# Substitutions in a minibinder against a Mesorhizobium phospholipase D-like protein

The target, a phospholipase D-like domain-containing protein from Mesorhizobium: MDAMTAIGKVLKEAQSRLLVVDPYLDHTILTDFAAMAAEGVKIDLLADAFAPKTIATLVPAVQRWAAQYGAKRPIEARATAPRLLHDRLIVVDDAKVWTVSQSFKDLATRSPASITVSPAEVATLKSAAYSDMWATATPL

The starting binder, 68 residues long: MEKYTKKEKEHLVKIFIRLLRVRIRILGLNVSEEQIERMVKLIKDYVESGFEDEEEFDRKLEEIMKEN

A model of the two together, with the target as the first chain:
């Protein structure tokens, strides 16, 4: 099973919220992945301010998504202060956490990658930590 | 090379200025209005150039930000 198929299955599991964490998050999260999530699921994208060129592709892509989908596929992107973001993961419904071995931009070029579910204790800690980071991150 | 509309470039400038102001606040820096004007010009030039050389852009911003 390639990484694209595996990520698609993870995104389809979400019933309420996806939080995607990736320090090098660019527009490919929207062009290649985000539509796999069910309608109505809130998509929260957390990037790092260290990578301005990737942010420069992400911001207009989010705006085009919002114009296309409106409330049917709600979306928001935020950035942490530079160099604070060290994980690549997907938080599903504020509960289950899947780690991804490469940034989504690399997955979009079909680079080899793995995606693994985190144990429940780690998932609880990571979900809480990234919810806190999200709360203070800068809206893009 | 990414193609951006004029409106998209204007929005990106606003976003990068917002990120700059957060960085200044977190670092506790006192920056003059003249420093801000120079950093805003650097941001505008970076956006217009198509985001060439992120490392040089960041280094130049930090140099201006931390003068005095």
């Amino acid at each position: 099973m390639d990484a694209m198929t595996a990520i698609g299955k993870v995104l389809k599991e979400a019933q309420s919220r996806l939080l995607v964490v990736d320090p090098y998050l660019d527009h490919t999260i929207l062009t290649d992945f985000a539509a796999m999530a069910a309608e109505g699921v809130k998509i929260d994208l957390l990037a790092d301010a260290f990578a301005p060129k990737t942010i420069a592709t992400l911001v207009p892509a989010v705006q085009r998504w919002a114009a296309q989908y409106g409330a049917k596929r709600p979306i928001e992107a935020r950035a942490t202060a530079p160099r604070l973001l060290h994980d690549r993961l997907i938080v599903v419904d504020d509960a289950k956490v899947w780690t991804v071995s490469q940034s989504f931009k690399d997955l979009a070029t079909r680079s080899p990658a793995s995606i693994t579910v985190s144990p429940a204790e780690v998932a609880t800690l990571k979900s809480a930590a990234y919810s806190d980071m999200w709360a203070t991150a800068t809206p893009l | 090379m990414e193609k951006y509309t004029k409106k998209e470039k204007e929005h990106l400038v606003k976003i990068f200025i917002r990120l700059l102001r957060v960085r200044i606040r977190i670092l506790g820096l006192n920056v003059s209005e003249e420093q801000i004007e120079r950093m805003v010009k650097l941001i505008k030039d970076y956006v217009e150039s198509g985001f060439e050389d992120e490392e040089e852009f960041d280094r130049k911003l930090e140099e201006i930000m931390k003068e005095n």

The site takes in a helical stretch of the target from P52 to R64, the loop just before it, the loop around P82, and the C-terminal tail through L140. The binder lays its first helix across this surface, with L12, I15, F16 and L19 facing the target. All structures and binding effects here are computed, and none has been measured.

Each design modifies the working design, meaning the best one so far, and is compared with it.

## 1. Y46->I + E54->Q

Against the starting binder, Y46->I + E54->Q likely ties on binding. Y46 only grazes target P52 and K53, and isoleucine makes no lasting contact. Q54 lets go of P52 but keeps the hydrogen bond to the K53 backbone, so the charge at binder position 54 seems dispensable. Neither substitution is kept.

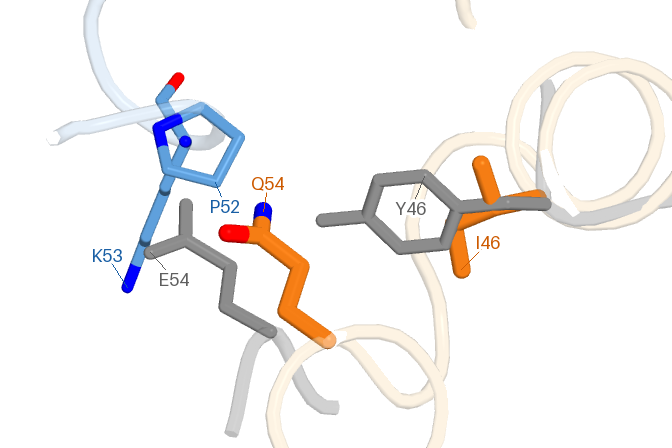
E54->Q and Y46->I near target P52 and K53, with the old binder laid onto the new pose, old side chains gray, new ones orange and target residues blue. Dashes in these pictures mark polar contacts in a single prediction; the text counts only contacts that most of the models share.

## 2. L19->A + E54->N

The binder carrying L19->A + E54->N is predicted to fall far short of the working design. No reliable bound structure emerges. L19 normally rests against target T138 and L140, and alanine would leave a gap there. Asparagine also shortens the side chain that reaches target K53, so either could be responsible.

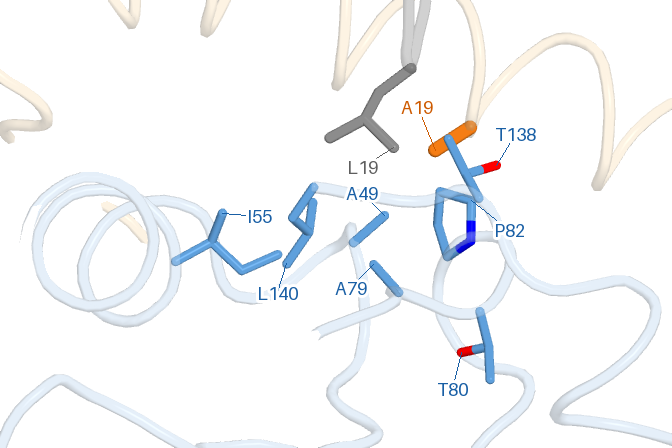
L19->A among target I55, T138 and L140.

## 3. E2->D + H11->Q + L19->M

When E2->D + H11->Q + L19->M is introduced, predicted binding is greatly weakened. The binder's placement is uncertain. E2 has only a marginal contact with target T57 to lose, but H11 hydrogen-bonds to target Q63. Methionine keeps position 19 hydrophobic, though it may fit less snugly than branched leucine.

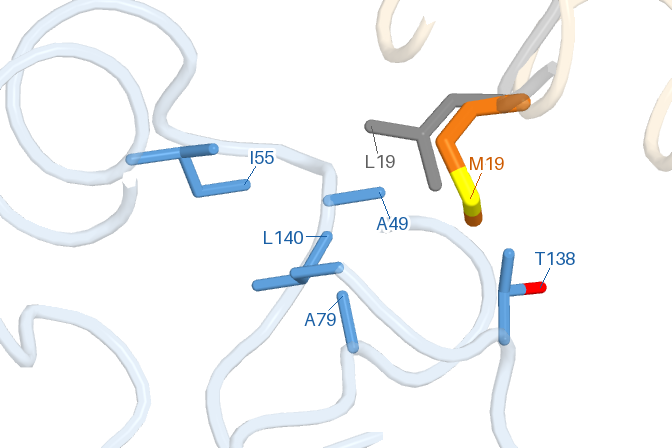
L19->M near target I55, T138 and L140, with the variant laid onto the earlier design's pose.

## 4. L12->W + F16->Y + F51->Y

The L12->W + F16->Y + F51->Y variant is modelled as a much weaker binder, with no dependable docking. All three original side chains touch target A56, with L12 also covering V59 and P60, and F16 covering P52 and I55. A larger ring and added hydroxyls plausibly crowd this nonpolar patch.

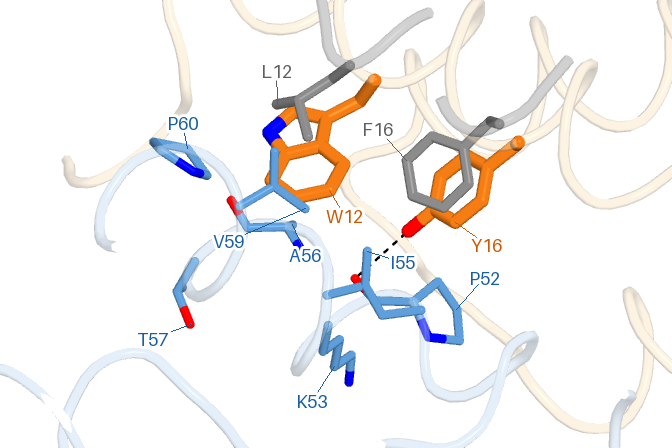
L12->W and F16->Y beside target P52, I55, A56, V59 and P60.

## 5. R23->Q + Y46->D

The binder with R23->Q + Y46->D is expected to underperform the working design. Q23 still leans on target P82, D46 loses tyrosine's faint contacts, and binder H11 picks up target V59. These shifts do not explain the drop, though a carboxylate may suit the surroundings of position 46 poorly.

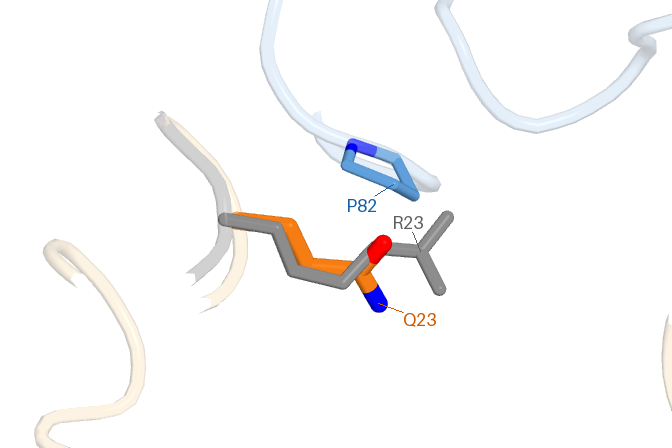
R23->Q next to target P82.

## 6. F16->W + R23->F + E54->L

F16->W + R23->F + E54->L is predicted to lower affinity sharply. No convincing complex forms. Tryptophan may be too large for the space F16 fills against target P52, I55 and A56, but the residues facing target P82 and K53 change too, so the cause stays open.

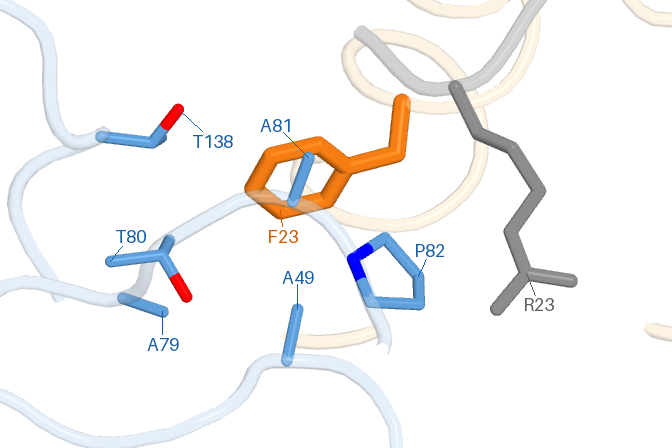
R23->F near target A81, P82 and T138.

## 7. V22->G + R23->G + D58->N

Against the working design, V22->G + R23->G + D58->N likely wins on binding by a wide margin. D58 has no stable contact, whereas N58 sits against target F50 and hydrogen-bonds to its backbone. An amide can donate a hydrogen bond, which a charged aspartate cannot. G22 skims target T138 as valine does, and position 23 trades target P82 for a light touch on A81.

Elsewhere, binder L19 reaches target I55, and R25 hydrogen-bonds to T138 and the T136 backbone. Binder Y4 and E8 leave target P60, and E8 loses its salt bridge to R64. The glycines may let the helix settle closer to the target's tail, although no substitution is isolated. This becomes the working design.

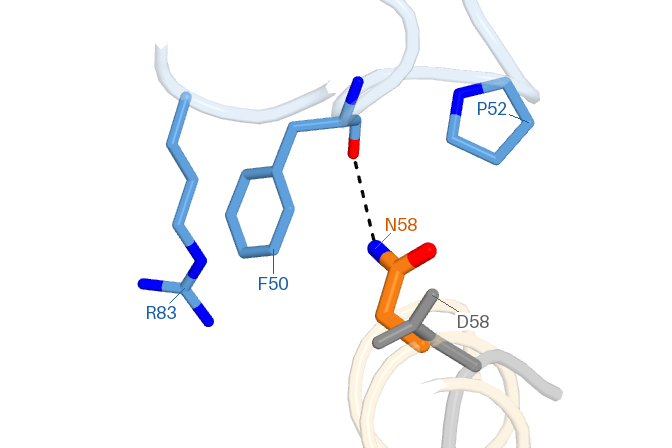
D58->N beside target F50, P52 and R83.

## 8. Y4->M + F57->Y + N58->F + E62->F

Carrying Y4->M + F57->Y + N58->F + E62->F, the binder is predicted to match the working design. F58 and F62 both meet target F50, giving up the backbone hydrogen bond and E62's salt bridge to target R83. M4 disengages, Y57 loosens from target P52, and binder L12 and F16 shed contacts. New aromatic packing may offset these losses. The working design stands.

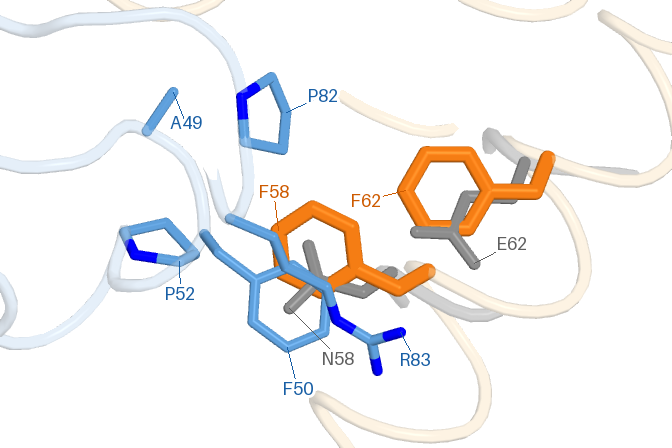
N58->F and E62->F around target F50, P52 and R83.

## 9. I15->V + G22->L + F57->L

Introducing I15->V + G22->L + F57->L weakens computed binding severely. V15 still reaches target V59 and L140, but L57 loses phenylalanine's contact with target P52. L22 only brushes target T138, and binder R25 loses its hydrogen bonds there and at T136. Binder E8 regains its salt bridge to target R64, suggesting that the helix rocks back toward its starting position.

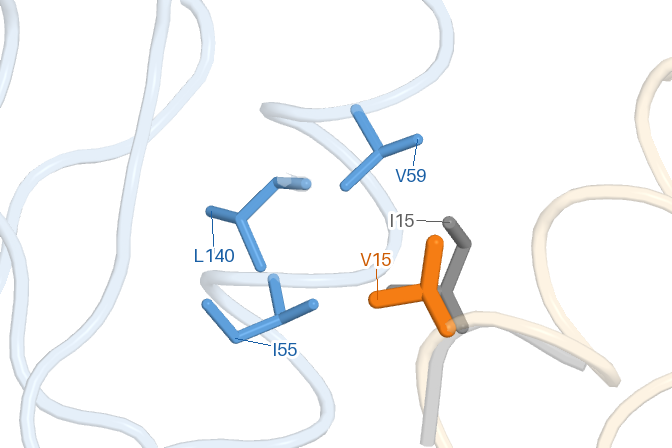
I15->V near target I55, V59 and L140.

## 10. Y4->R + L19->G + E54->Q

The Y4->R + L19->G + E54->Q variant is a far weaker binder in the prediction. It docks differently, with R4 hydrogen-bonding to the backbone of target R83 and L85, and Q54 at target T99 and K126. Since E54->Q is tolerated in design 1, the likelier causes are losing L19 from target I55, T138 and L140, or losing Y4 from A56.

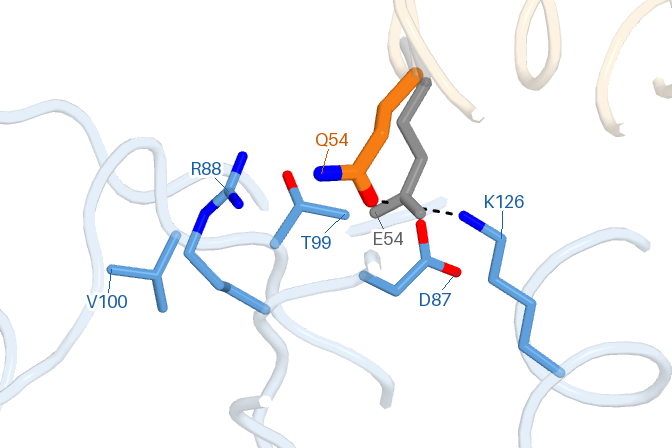
E54->Q near target T99 and K126, with the old binder laid onto the new pose.

## 11. Y4->H + H11->R

The binder with Y4->H + H11->R is predicted to trail the working design. H4 keeps the contact and backbone hydrogen bond at target A56 but drops the bond to the T57 backbone. R11 lies against target Q63 and preserves the hydrogen bond there, while binder R25 loses its bond to target T138. The thinner hydrogen bonding may account for the decline.

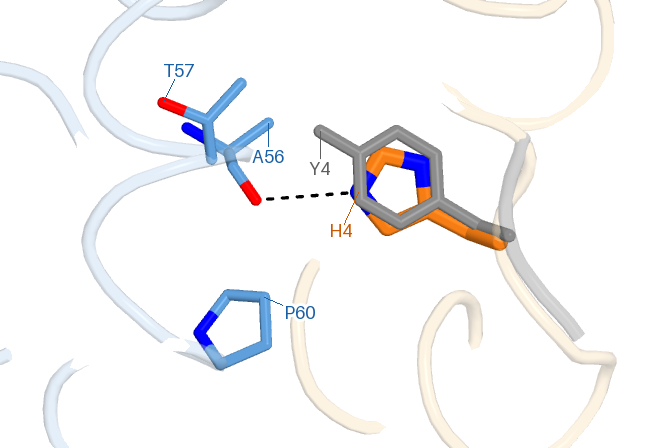
Y4->H beside target A56, T57 and P60.

## 12. F16->L + I26->H + F51->Y + E62->W

F16->L + I26->H + F51->Y + E62->W is computed to be strongly affinity-lowering. Where F16 spans target P52, I55 and A56, leucine hardly reaches I55. Y51 loses target K53, and W62 gives up the R83 salt bridge for no steady contact. H26 adds target L84 to its A81 contact, which apparently cannot compensate.

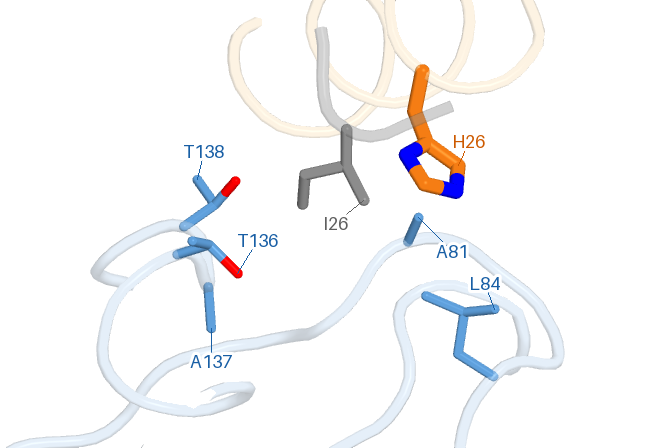
I26->H near target A81, L84 and T136.

## 13. F16->W + L19->A + F51->M

Against the working design, F16->W + L19->A + F51->M likely loses heavily on binding. The bound arrangement is unresolved. F16 and L19 share target I55, so enlarging one while shrinking the other might seem a fair trade. They sit a helical turn apart, however, and tryptophan probably cannot fill leucine's place by target L140. Methionine also removes the ring against target K53 and A56.

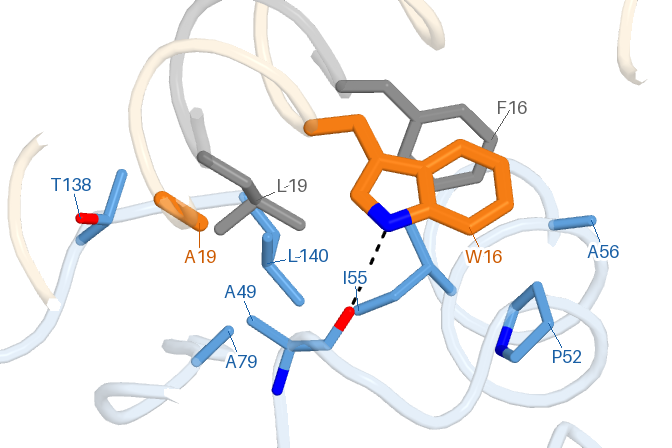
L19->A and F16->W near target P52, I55, A56 and L140.

## 14. Y4->T + E8->L + R18->P + F57->L

With Y4->T + E8->L + R18->P + F57->L, the binder is expected to perform far below the working design. It has no trustworthy placement. R18 lies along target T138 and hydrogen-bonds to the P139 backbone. Proline cannot make that bond and probably distorts the first helix. The rings facing target A56 and P52 disappear as well.

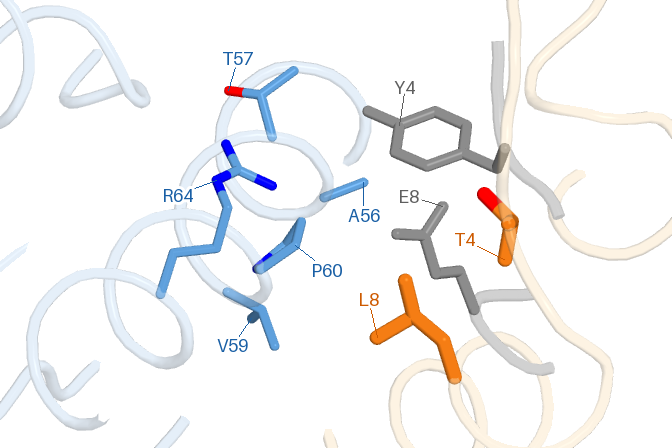
Y4->T and E8->L near target A56, T57, P60 and R64.

## 15. E2->P + Y4->H + H11->R + Y46->F

When E2->P + Y4->H + H11->R + Y46->F is introduced, predicted binding improves. Binder P2 and M1 now settle against target T57, and F46 keeps tyrosine's contact with target P52. H4 holds target A56, R11 touches Q63 without a hydrogen bond, and binder R25 loses its bonds to the tail.

Y4->H + H11->R alone loses ground in design 11, so the gain appears to come from E2->P, Y46->F or both, at least in this combination. Proline may steady the N-terminus, while phenylalanine removes a hydroxyl near a nonpolar surface. All four are carried forward.

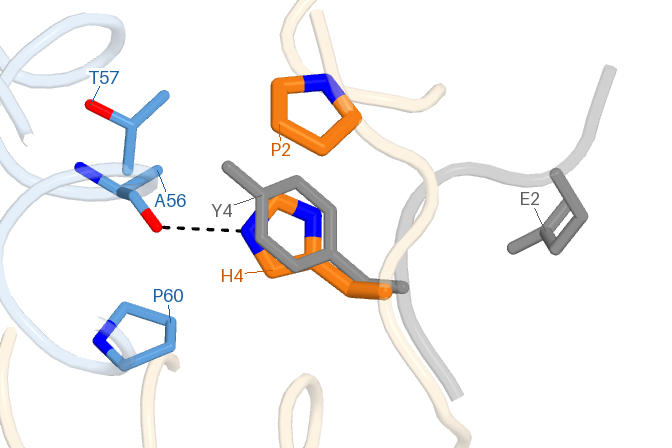
Y4->H and E2->P beside target A56, T57 and P60.

## 16. I26->K + M39->G

The I26->K + M39->G variant is modelled as a stronger binder than the working design. I26 touches only target A81, whereas K26 also reaches L84 and hydrogen-bonds to T136. Lysine suits such a spot, offering a hydrocarbon stem with a polar tip. Position 39 makes no steady contact either way, so K26 is the likelier contributor, though an indirect effect of glycine is possible. Both join the working design.

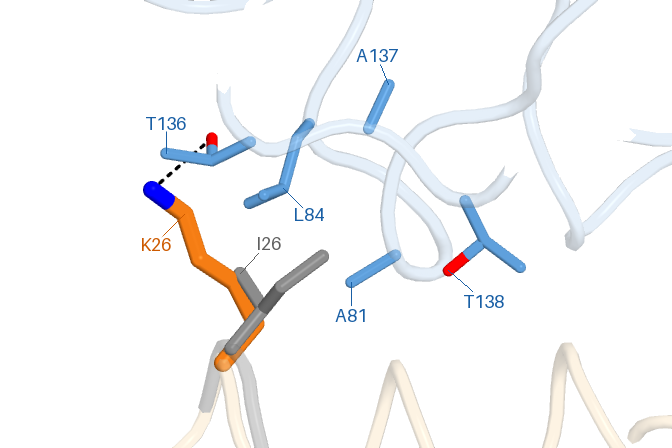
I26->K among target A81, L84 and T136.

## 17. E8->Y + R11->E

The binder with E8->Y + R11->E is predicted to bind less well than the working design. Y8 touches target P60 just as glutamate does, while the shorter E11 nearly loses target Q63. Binder M1 and P2 also lift off target T57, suggesting that this end of the binder loosens.

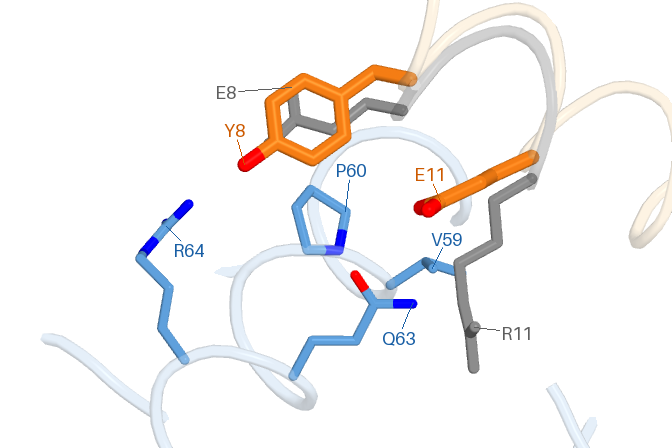
E8->Y and R11->E near target V59, P60, Q63 and R64.

## 18. R11->M + F46->L

R11->M + F46->L is expected to preserve affinity. M11 covers target Q63 and V59, and L46 keeps target P52, while a few contacts fall away elsewhere, including binder P2 on target T57. Position 11 evidently can manage without a positive charge, and position 46 without a ring. The working design is unchanged.

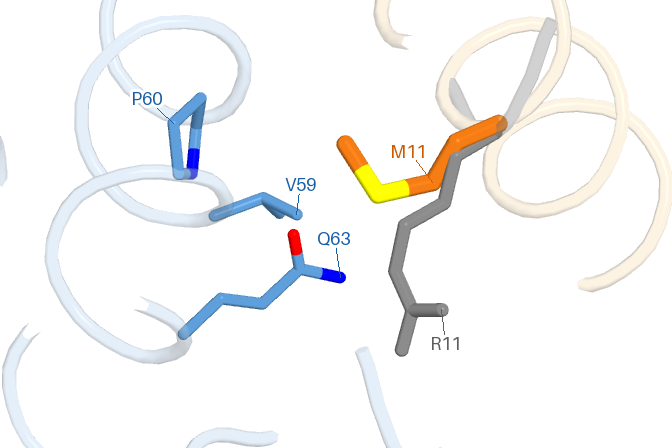
R11->M beside target V59, P60 and Q63.

## 19. R18->E + K26->V + N58->Y

Against the working design, R18->E + K26->V + N58->Y likely loses on binding. E18 lacks the hydrogen bond to the target P139 backbone, which fits the removal of a donor, and V26 retains only target A81. Y58 spreads across target A49, F50, P52 and P82 and bonds to the A49 backbone, but this apparently does not repay the losses along the tail.

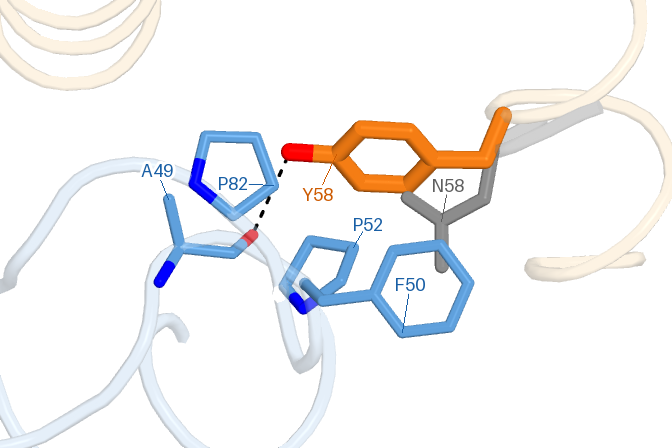
N58->Y among target A49, F50, P52 and P82.

## The resulting binder and what the target wants

The best design overall is design 16, predicted to bind far better than the starting binder through a confidently modelled interface. It carries E2->P + Y4->H + H11->R + V22->G + R23->G + I26->K + M39->G + Y46->F + D58->N.

Its sequence: MPKHTKKEKERLVKIFIRLLRGGIRKLGLNVSEEQIERGVKLIKDFVESGFEDEEEFNRKLEEIMKEN

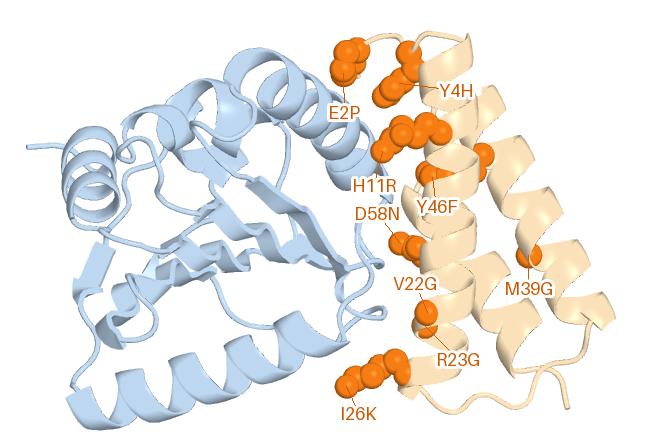
The whole final complex, with the target pale blue, the binder pale orange and the side chains that differ from the start as orange spheres.

The predictions favor a closely fitted hydrophobic face made of binder L12, I15, F16 and L19, covering target P52, I55, A56, V59 and L140. Every design that alters one of these four fares far worse, although always alongside other substitutions. Binder F46, F51 and F57 extend that face around target P52 and A56, with leucine also tolerated at 46.

Around this core, the predictions favor hydrogen-bond donors with enough reach: binder R18 to the target P139 backbone, K26 to T136, N58 to the F50 backbone and H4 to the A56 backbone. Binder E62 pairs with target R83, though aromatics at 58 and 62 can tie with the polar pair. Glycines at 22 and 23 accompany the large predicted gain, proline at 2 rests on target T57, and position 11 accepts a long side chain such as arginine or methionine against target Q63.

The designs that score against predicted binding suggest what to avoid: resizing the core side chains, proline inside the first helix, leucine at 57, and acidic residues at 11, 18 or 46.